Mutating a minibinder against a Chloroflexota response regulator

The target was a response regulator from a Chloroflexota bacterium, or possibly one domain of it. The site comprised a strand and the helices and loops beside it.

Target sequence: MPTKKAFVVDDNRNSAEVLSKMLMMLDIEPLICLGPREAIQRLSGDLPDVILLDVNMPGISGLEVVRYIRRDPRIANLPVIIVSSDAQTIEVANAISAGANVFLPKPVNFENLELALKDALAP

Starting sequence of the 86-residue minibinder: MSEEERRELEELREALEETLSKRARRFNLELESLDVRLKPNGIISVVARFRARDDLSELEELRKYMNPEKEGNSVTIRMRLIESSQ

Computed backbone of the complex, before any changes:
């Protein structure tokens, strides 16, 4: 069975690395994007099976990346997991309105990451 | 489901309904229904259905944001919320 791939988008390298190590334990190959512009650039190439997006990034928010994905017919169906330290209702509403598939609050633990991935990758 | 979990779920549903209704009205849309459920696996399912008040141009703009399932003059969007604890 081919290895699943994930983009991990977070401007904080340490946070991205922790998440990436958990993904590898789940047999998912991570690619770290240290910001939304790098993520958008890489989406013009080989696509992942899922993208994990931190919401709070300088300049362009993770939700704007979701909107970018949904507007491009080539990638519009890419599964998106929003990762956020703010689980208040306005943030949840913003995520669903932008077209995110899963909202995963921080701190991310292994069990919750596994649940999010199973849901996002489900046929 | 514990009483605390039930109360938290209803609080979430009420807050989402208010927030999504306000957003929908800004785009000349109406929130037609909102279903918020705790699934057996611990995931919260959120399903919102919106209806265009005028022409389909508002739905086309919404489609650009969400890639939703469109049925006539309404769209349905879905998201799963993972609980942070308990």
């Amino acid at each position: 069975m081919p290895t699943k791939k994930a983009f991990v988008v977070d401007d904080n390298r340490n946070s991205a690395e922790v998440l990436s190590k958990m993904l590898m334990m789940l047999d998912i190959e991570p690619l770290i994007c240290l910001g939304p512009r790098e993520a958008i650039q890489r989406l013009s190439g080989d696509l992942p099976d899922v993208i994990l997006l931190d919401v709070n990034m300088p300049g362009i928010s993770g939700l704007e990346v979701v909107r970018y994905i949904r507007r491009d017919p080539r990638i519009a169906n890419l599964p998106v997991i929003i990762v956020s330290s703010d689980a208040q209702t306005i943030e949840v509403a913003n995520a669903i309105s932008a077209g995110a598939n899963v909202f995963l609050p921080k701190p991310v633990n292994f069990e919750n990451l596994e649940l999010a991935l199973k849901d996002a990758l489900a046929p | 489901m514990s009483e605390e979990e039930r109360r938290e779920l209803e609080e979430l549903r009420e807050a989402l309904e208010e927030t999504l209704s306000k957003r929908a009205r800004r785009f000349n849309l109406e929130l037609e229904s909102l279903d918020v459920r705790l699934k057996p696996n611990g995931i919260i399912s959120v399903v919102a259905r919106f209806r265009a008040r005028d022409d389909l141009s508002e739905l086309e703009e919404l489609r650009k944001y969400m890639n939703p399932e469109k049925e006539g003059n309404s769209v349905t969007i879905r998201m799963r919320l993972i609980e942070s604890s308990q």

All structures and outcomes here were predicted by computation, and none was tested experimentally. At the outset, the binder's fourth strand paired with the target's strand around Phe103, while its first helix lay against the target's helix bearing Val92 and Ile96. Each round mutated the running best, initially the starting design, and was compared with it.

The first round combined Ile43Thr with Met66Leu and ranked far lower. In the binder, Ile43 on the second strand had grazed target Leu115, and loop residue Met66 had packed on target Gly99. The variant could not be placed reliably, leaving the cause unclear.

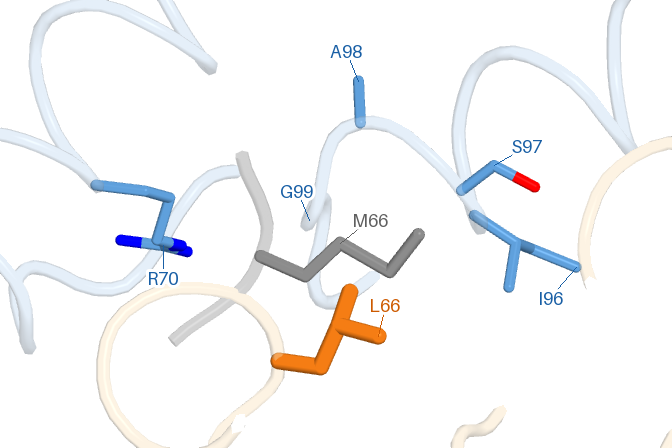
Met66Leu near target Arg70, Ile96 and Gly99, with the old side chain gray, the new one orange and target residues blue. Here and below, any dashes link polar atoms that lie close in one sampled model; the text goes by what most predictions agree on, which may be fewer bonds.

Ile43Thr with Lys64Met also underperformed greatly in silico. Lys64, in the binder's second helix, had only brushed target Arg70, and again no dependable pose emerged. The shared polar threonine may have weakened the binder's strand, but it was never tried alone.

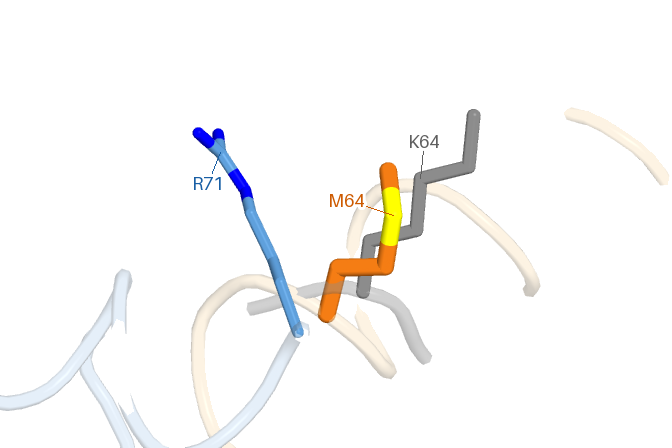
Lys64Met near target Arg71, with the variant overlaid on the earlier pose.

In round three, Glu61Gln and Tyr65His, both in the second helix, were predicted to impair binding. Position 61 had no consistent contact in either form. Tyrosine had rested on target Arg71, whereas the smaller histidine lay against target Arg67, and binder Ile77 lost its packing on target Ile96.

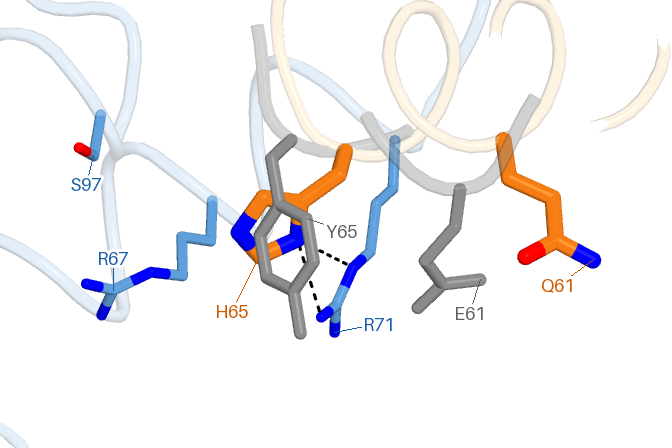
Tyr65His and Glu61Gln with target Arg67, Arg71 and Ser97.

The loop mutations Met66Ile and Asn67Lys were expected to reduce affinity sharply. Methionine had met target Gly99 and asparagine had hydrogen-bonded to target Asn77, but the variant's placement was uncertain. A branched side chain and a positive charge may have been awkward beside this arginine-rich patch.

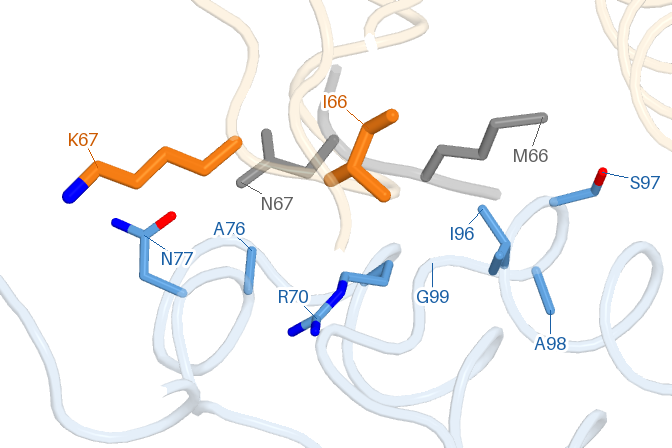
Met66Ile and Asn67Lys with target Arg70, Asn77 and Gly99.

Tyr65Glu with Leu81Ala was predicted to destabilize the complex severely. The mutations removed the ring on target Arg71 and shortened the fourth-strand leucine that covered target Val92 and Phe103. Lost hydrophobic surface was a plausible cause, though no trustworthy pose was available to show it.

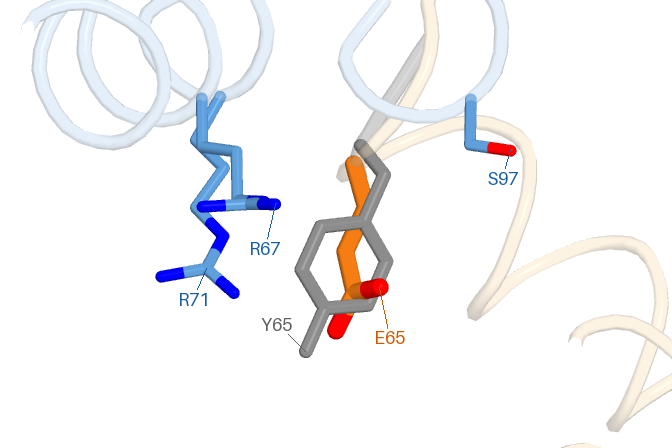
Tyr65Glu near target Arg67 and Arg71, with the variant overlaid on the earlier pose.

Round six tried Asp55Ser, which ranked far lower. This loop aspartate had no regular contact with the target, so the interface explained neither the decline nor the loss of a reliable pose.

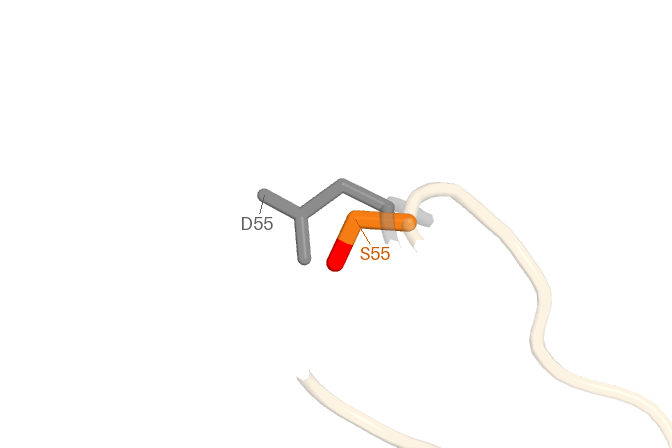
Asp55Ser overlaid on the earlier pose, with no target residue near enough to draw.

Glu83Arg outperformed the starting design in silico and became the running best. Both residues, just beyond the fourth strand, made a backbone hydrogen bond to target Asn112, so direct contacts did not account for the gain. The charge reversal may have suited the nearby target helix, which carries acidic residues.

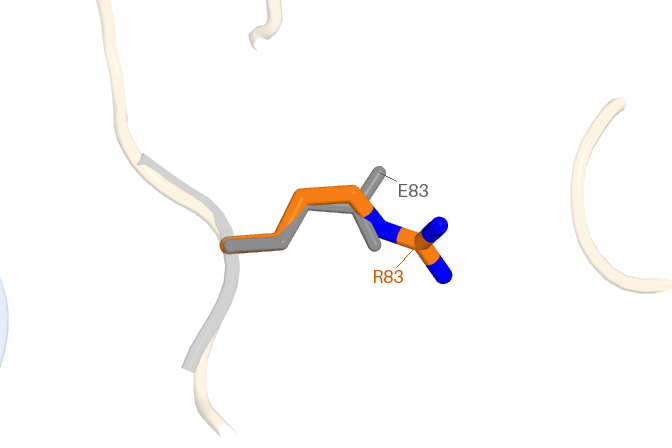
Glu83Arg, with no target residue near enough to draw.

In round eight, Tyr65Glu with Arg80Lys was predicted to impair binding heavily. Glutamate exchanged the tyrosine's packing for a salt bridge with target Arg71. On the fourth strand, lysine kept arginine's backbone hydrogen bonds to target Asn101 and Phe103 and its salt bridge with target Asp119. An added charge pair thus did not ensure a better design, although neither mutation could be singled out.

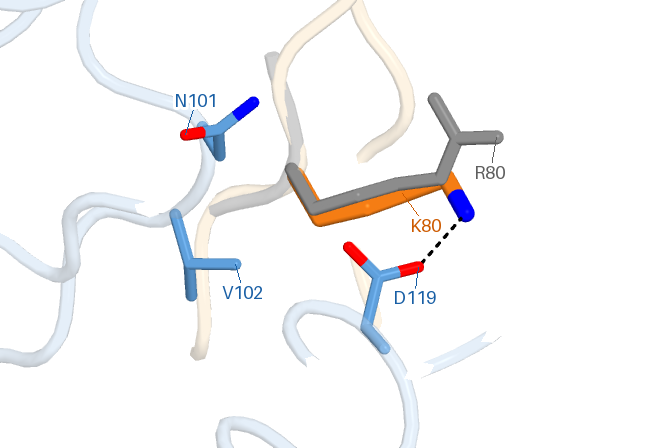
Arg80Lys with target Asn101, Val102 and Asp119.

Leu81Tyr on its own ranked lower than the running best. The ring retained leucine's contacts with target Val92 and Phe103 and reached target Pro105. The binder's first helix gained contacts, but binder Arg23 lost its hydrogen bond to target Asn94 and binder Met79 left target Ala95. The added bulk may have shifted the fit unfavorably in this background.

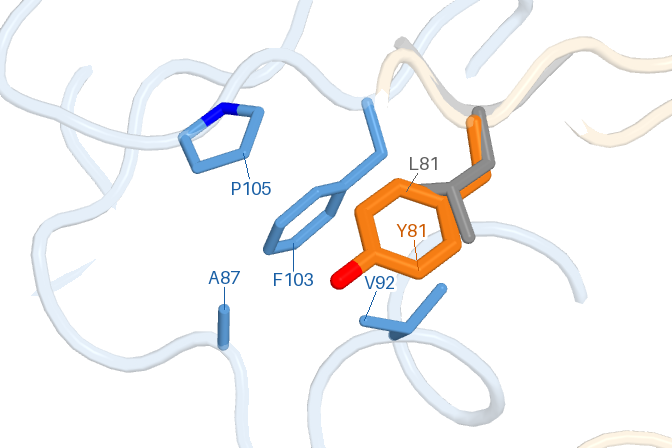
Leu81Tyr with target Val92, Phe103 and Pro105.

Round ten paired Ile77Phe with Met79Ala on the fourth strand, and the pair was expected to enhance affinity. Phenylalanine kept isoleucine's packing on target Ile96 and extended to target Gly99, where the lack of a side chain leaves room for a ring. Methionine had touched target Ala95, Ile96 and Ala100 through Phe103, while alanine kept only Ile96. Binder Leu12 and Leu16 gained packing on target Val92 and Ile96, respectively, suggesting that the redistributed bulk let the first helix settle differently. Both mutations were carried forward.

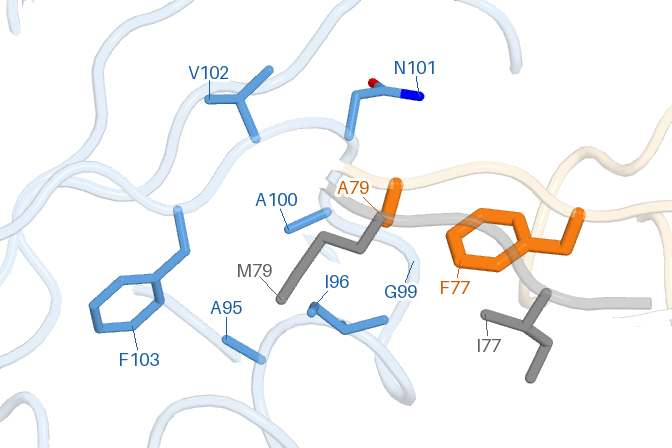
Met79Ala and Ile77Phe with target Ile96, Gly99 and Phe103.

Phe77Arg with Ser84Leu underperformed in silico. Arginine stayed on target Gly99 and hydrogen-bonded to the backbone of target Ala100, but gave up Ile96, perhaps a poor trade at a hydrophobic patch. In the binder's tail, serine's faint contact with target Pro105 gave way to an equally faint one between leucine and target Asn112.

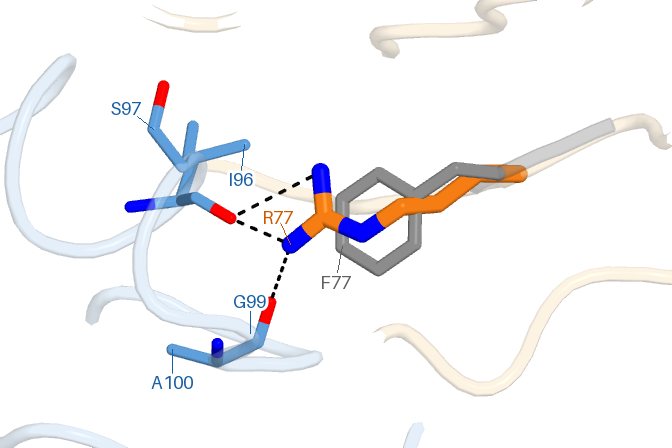
Phe77Arg with target Ile96, Gly99 and Ala100.

In round twelve, Arg83Val was predicted to destabilize the complex greatly. Arginine had by then only skimmed target Pro105 and Asn112, and valine still brushed the latter. Binder Ile43 left target Leu115, while binder Val46 gained target Ile96. These small shifts hardly explained the result, though it was consistent with a preference for positive charge at position 83.

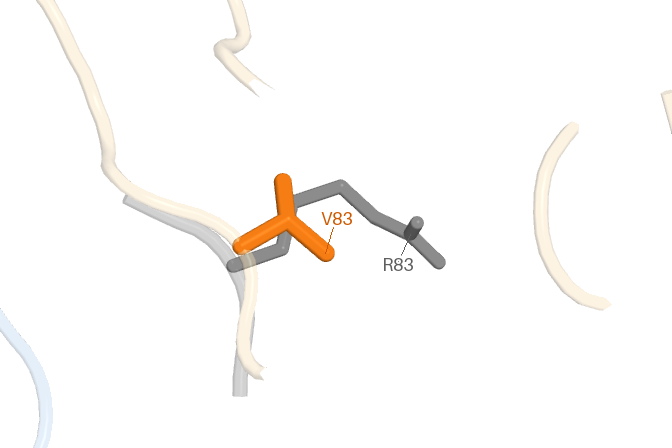
Arg83Val, with no target residue near enough to draw.

Phe77Met and Ile82Ser together ranked far lower. Besides replacing the ring on target Ile96 and Gly99, they removed a fourth-strand isoleucine nestled among target Val102, Leu104, Asn112 and Ala116. A small polar serine would probably fill that largely nonpolar pocket poorly, but the variant had no convincing pose.

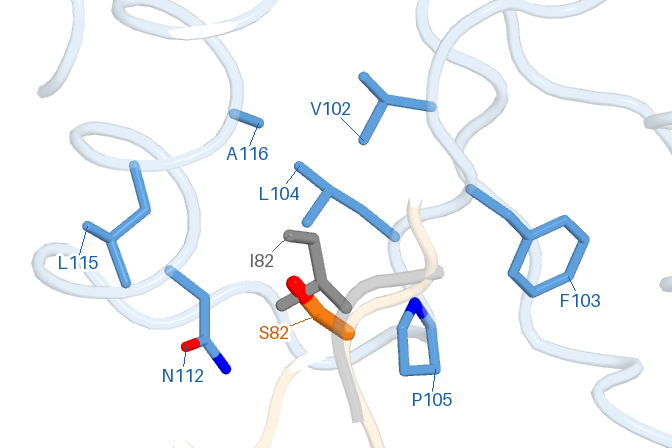
Ile82Ser with target Val102, Leu104, Asn112 and Ala116.

Met66Leu with Leu81Met ranked about level with the running best and was not kept. Position 66 remained marginal, with leucine just reaching target Gly99, and binder Phe77 lost its contact with that glycine. Methionine at 81 covered target Val92 and Phe103 as leucine had, suggesting tolerance for a similarly sized hydrophobic residue.

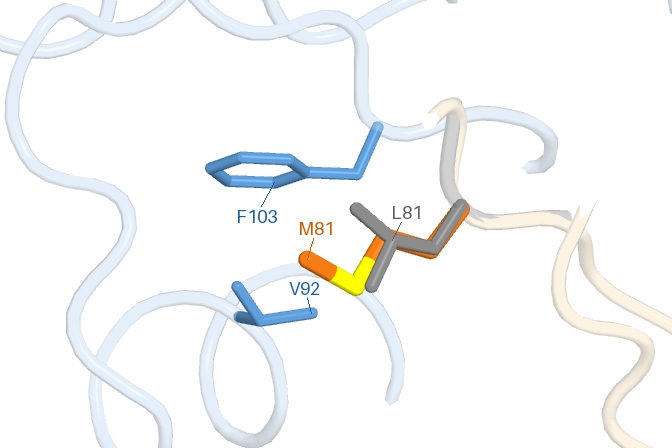
Leu81Met with target Val92 and Phe103.

In round fifteen, Arg23Tyr with Tyr65Arg was expected to reduce affinity substantially. Replacing the first-helix arginine removed a like charge near target Arg67, but also a hydrogen bond to the backbone of target Ser97, which tyrosine merely grazed. Arginine at 65 made a backbone hydrogen bond to target Arg70, yet put a positive charge beside target Arg71, where the ring had packed. Either change could have contributed.

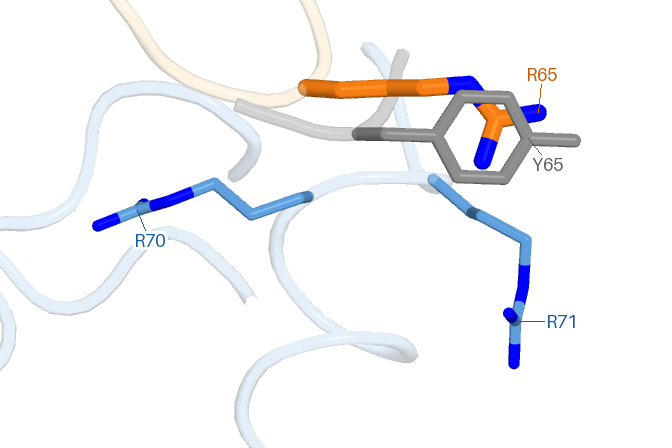
Tyr65Arg with target Arg70 and Arg71.

Tyr65Glu with Ile82Glu underperformed by a wide margin in silico. The variant lacked both the ring on target Arg71 and the isoleucine against target Val102 and Leu104, and its position was unresolved. Burying a carboxylate in the isoleucine's pocket would likely be costly.

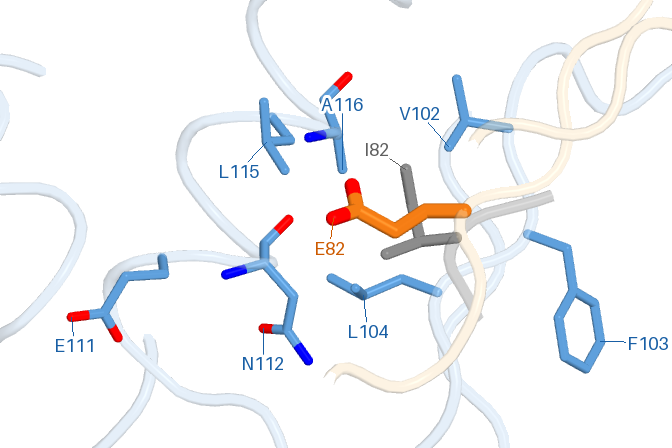
Ile82Glu with target Val102, Leu104 and Leu115.

Leu20Phe with Leu81Tyr was predicted to improve binding, and the variant became the running best. On the first helix, phenylalanine packed on target Ser97 as leucine had, while tyrosine again added target Pro105 to Val92 and Phe103. Binder Tyr65 gained a backbone hydrogen bond with target Gly99, and binder Arg23 no longer lay close to target Arg67, though binder Thr19 lost its hydrogen bond to Ser97. Since Leu81Tyr alone had ranked lower earlier, the gain may have come from Phe20, from the pairing, or from the intervening mutations at 77 and 79.

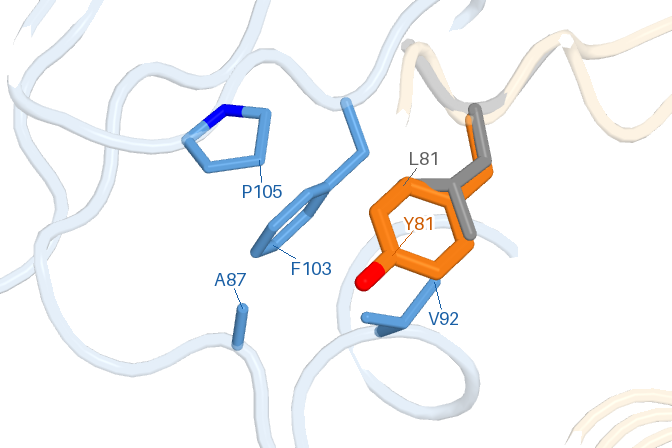
Leu81Tyr with target Ala87, Val92, Phe103 and Pro105.

Round eighteen, Phe77Leu with Arg83Val, ranked far lower. Leucine made no lasting contact where the ring had covered target Ile96 and Gly99, and binder Tyr65 lost its bond to that glycine. Valine, like arginine, only brushed target Asn112. Because Arg83Val had already caused a large decline alone, the leucine's share was uncertain.

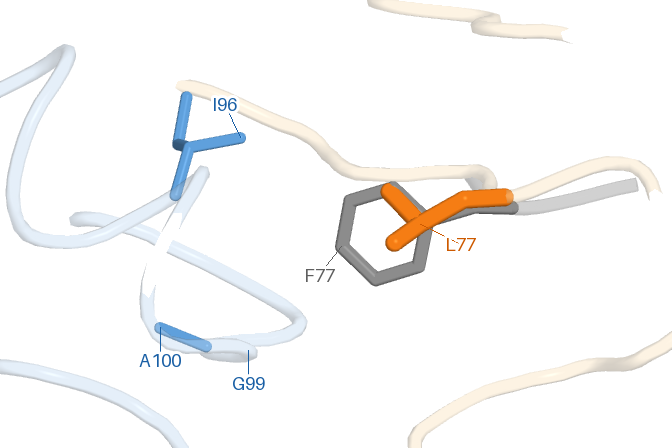
Phe77Leu with target Ile96, Gly99 and Ala100.

The best design overall came from round seventeen and carried Leu20Phe, Ile77Phe, Met79Ala, Leu81Tyr and Glu83Arg. It ranked far higher than the start, with a confidently predicted interface.

Final sequence: MSEEERRELEELREALEETFSKRARRFNLELESLDVRLKPNGIISVVARFRARDDLSELEELRKYMNPEKEGNSVTFRARYIRSSQ

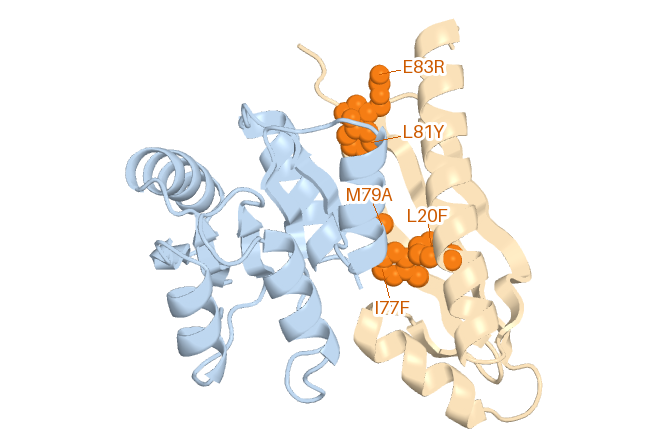
The final complex, with the target pale blue, the binder pale orange and side chains that differ from the start as orange spheres.

Taken together, the predictions favored a binder strand paired through Arg80 and Ile82 with the backbone of target Asn101 and Phe103, with Arg80 also bridging to target Asp119. They favored hydrophobic side chains around it: isoleucine at 82 in the pocket by target Val102 and Leu104, leucine, methionine or, in the right setting, tyrosine at 81 over target Val92 and Phe103, and phenylalanine at 77 paired with alanine at 79 over target Ile96. Binder Leu12, Leu16 and Phe20 covered the target helix from Thr89 to Ser97. Arg83 and Asp55 were preferred despite little or no contact, making valine and serine, respectively, substitutions to avoid. On the weaker evidence of paired mutations, the predictions also disfavored polar residues at 43 and 82, alanine at 81, and replacing Phe77 or Tyr65, even when the replacement offered a new hydrogen bond or salt bridge.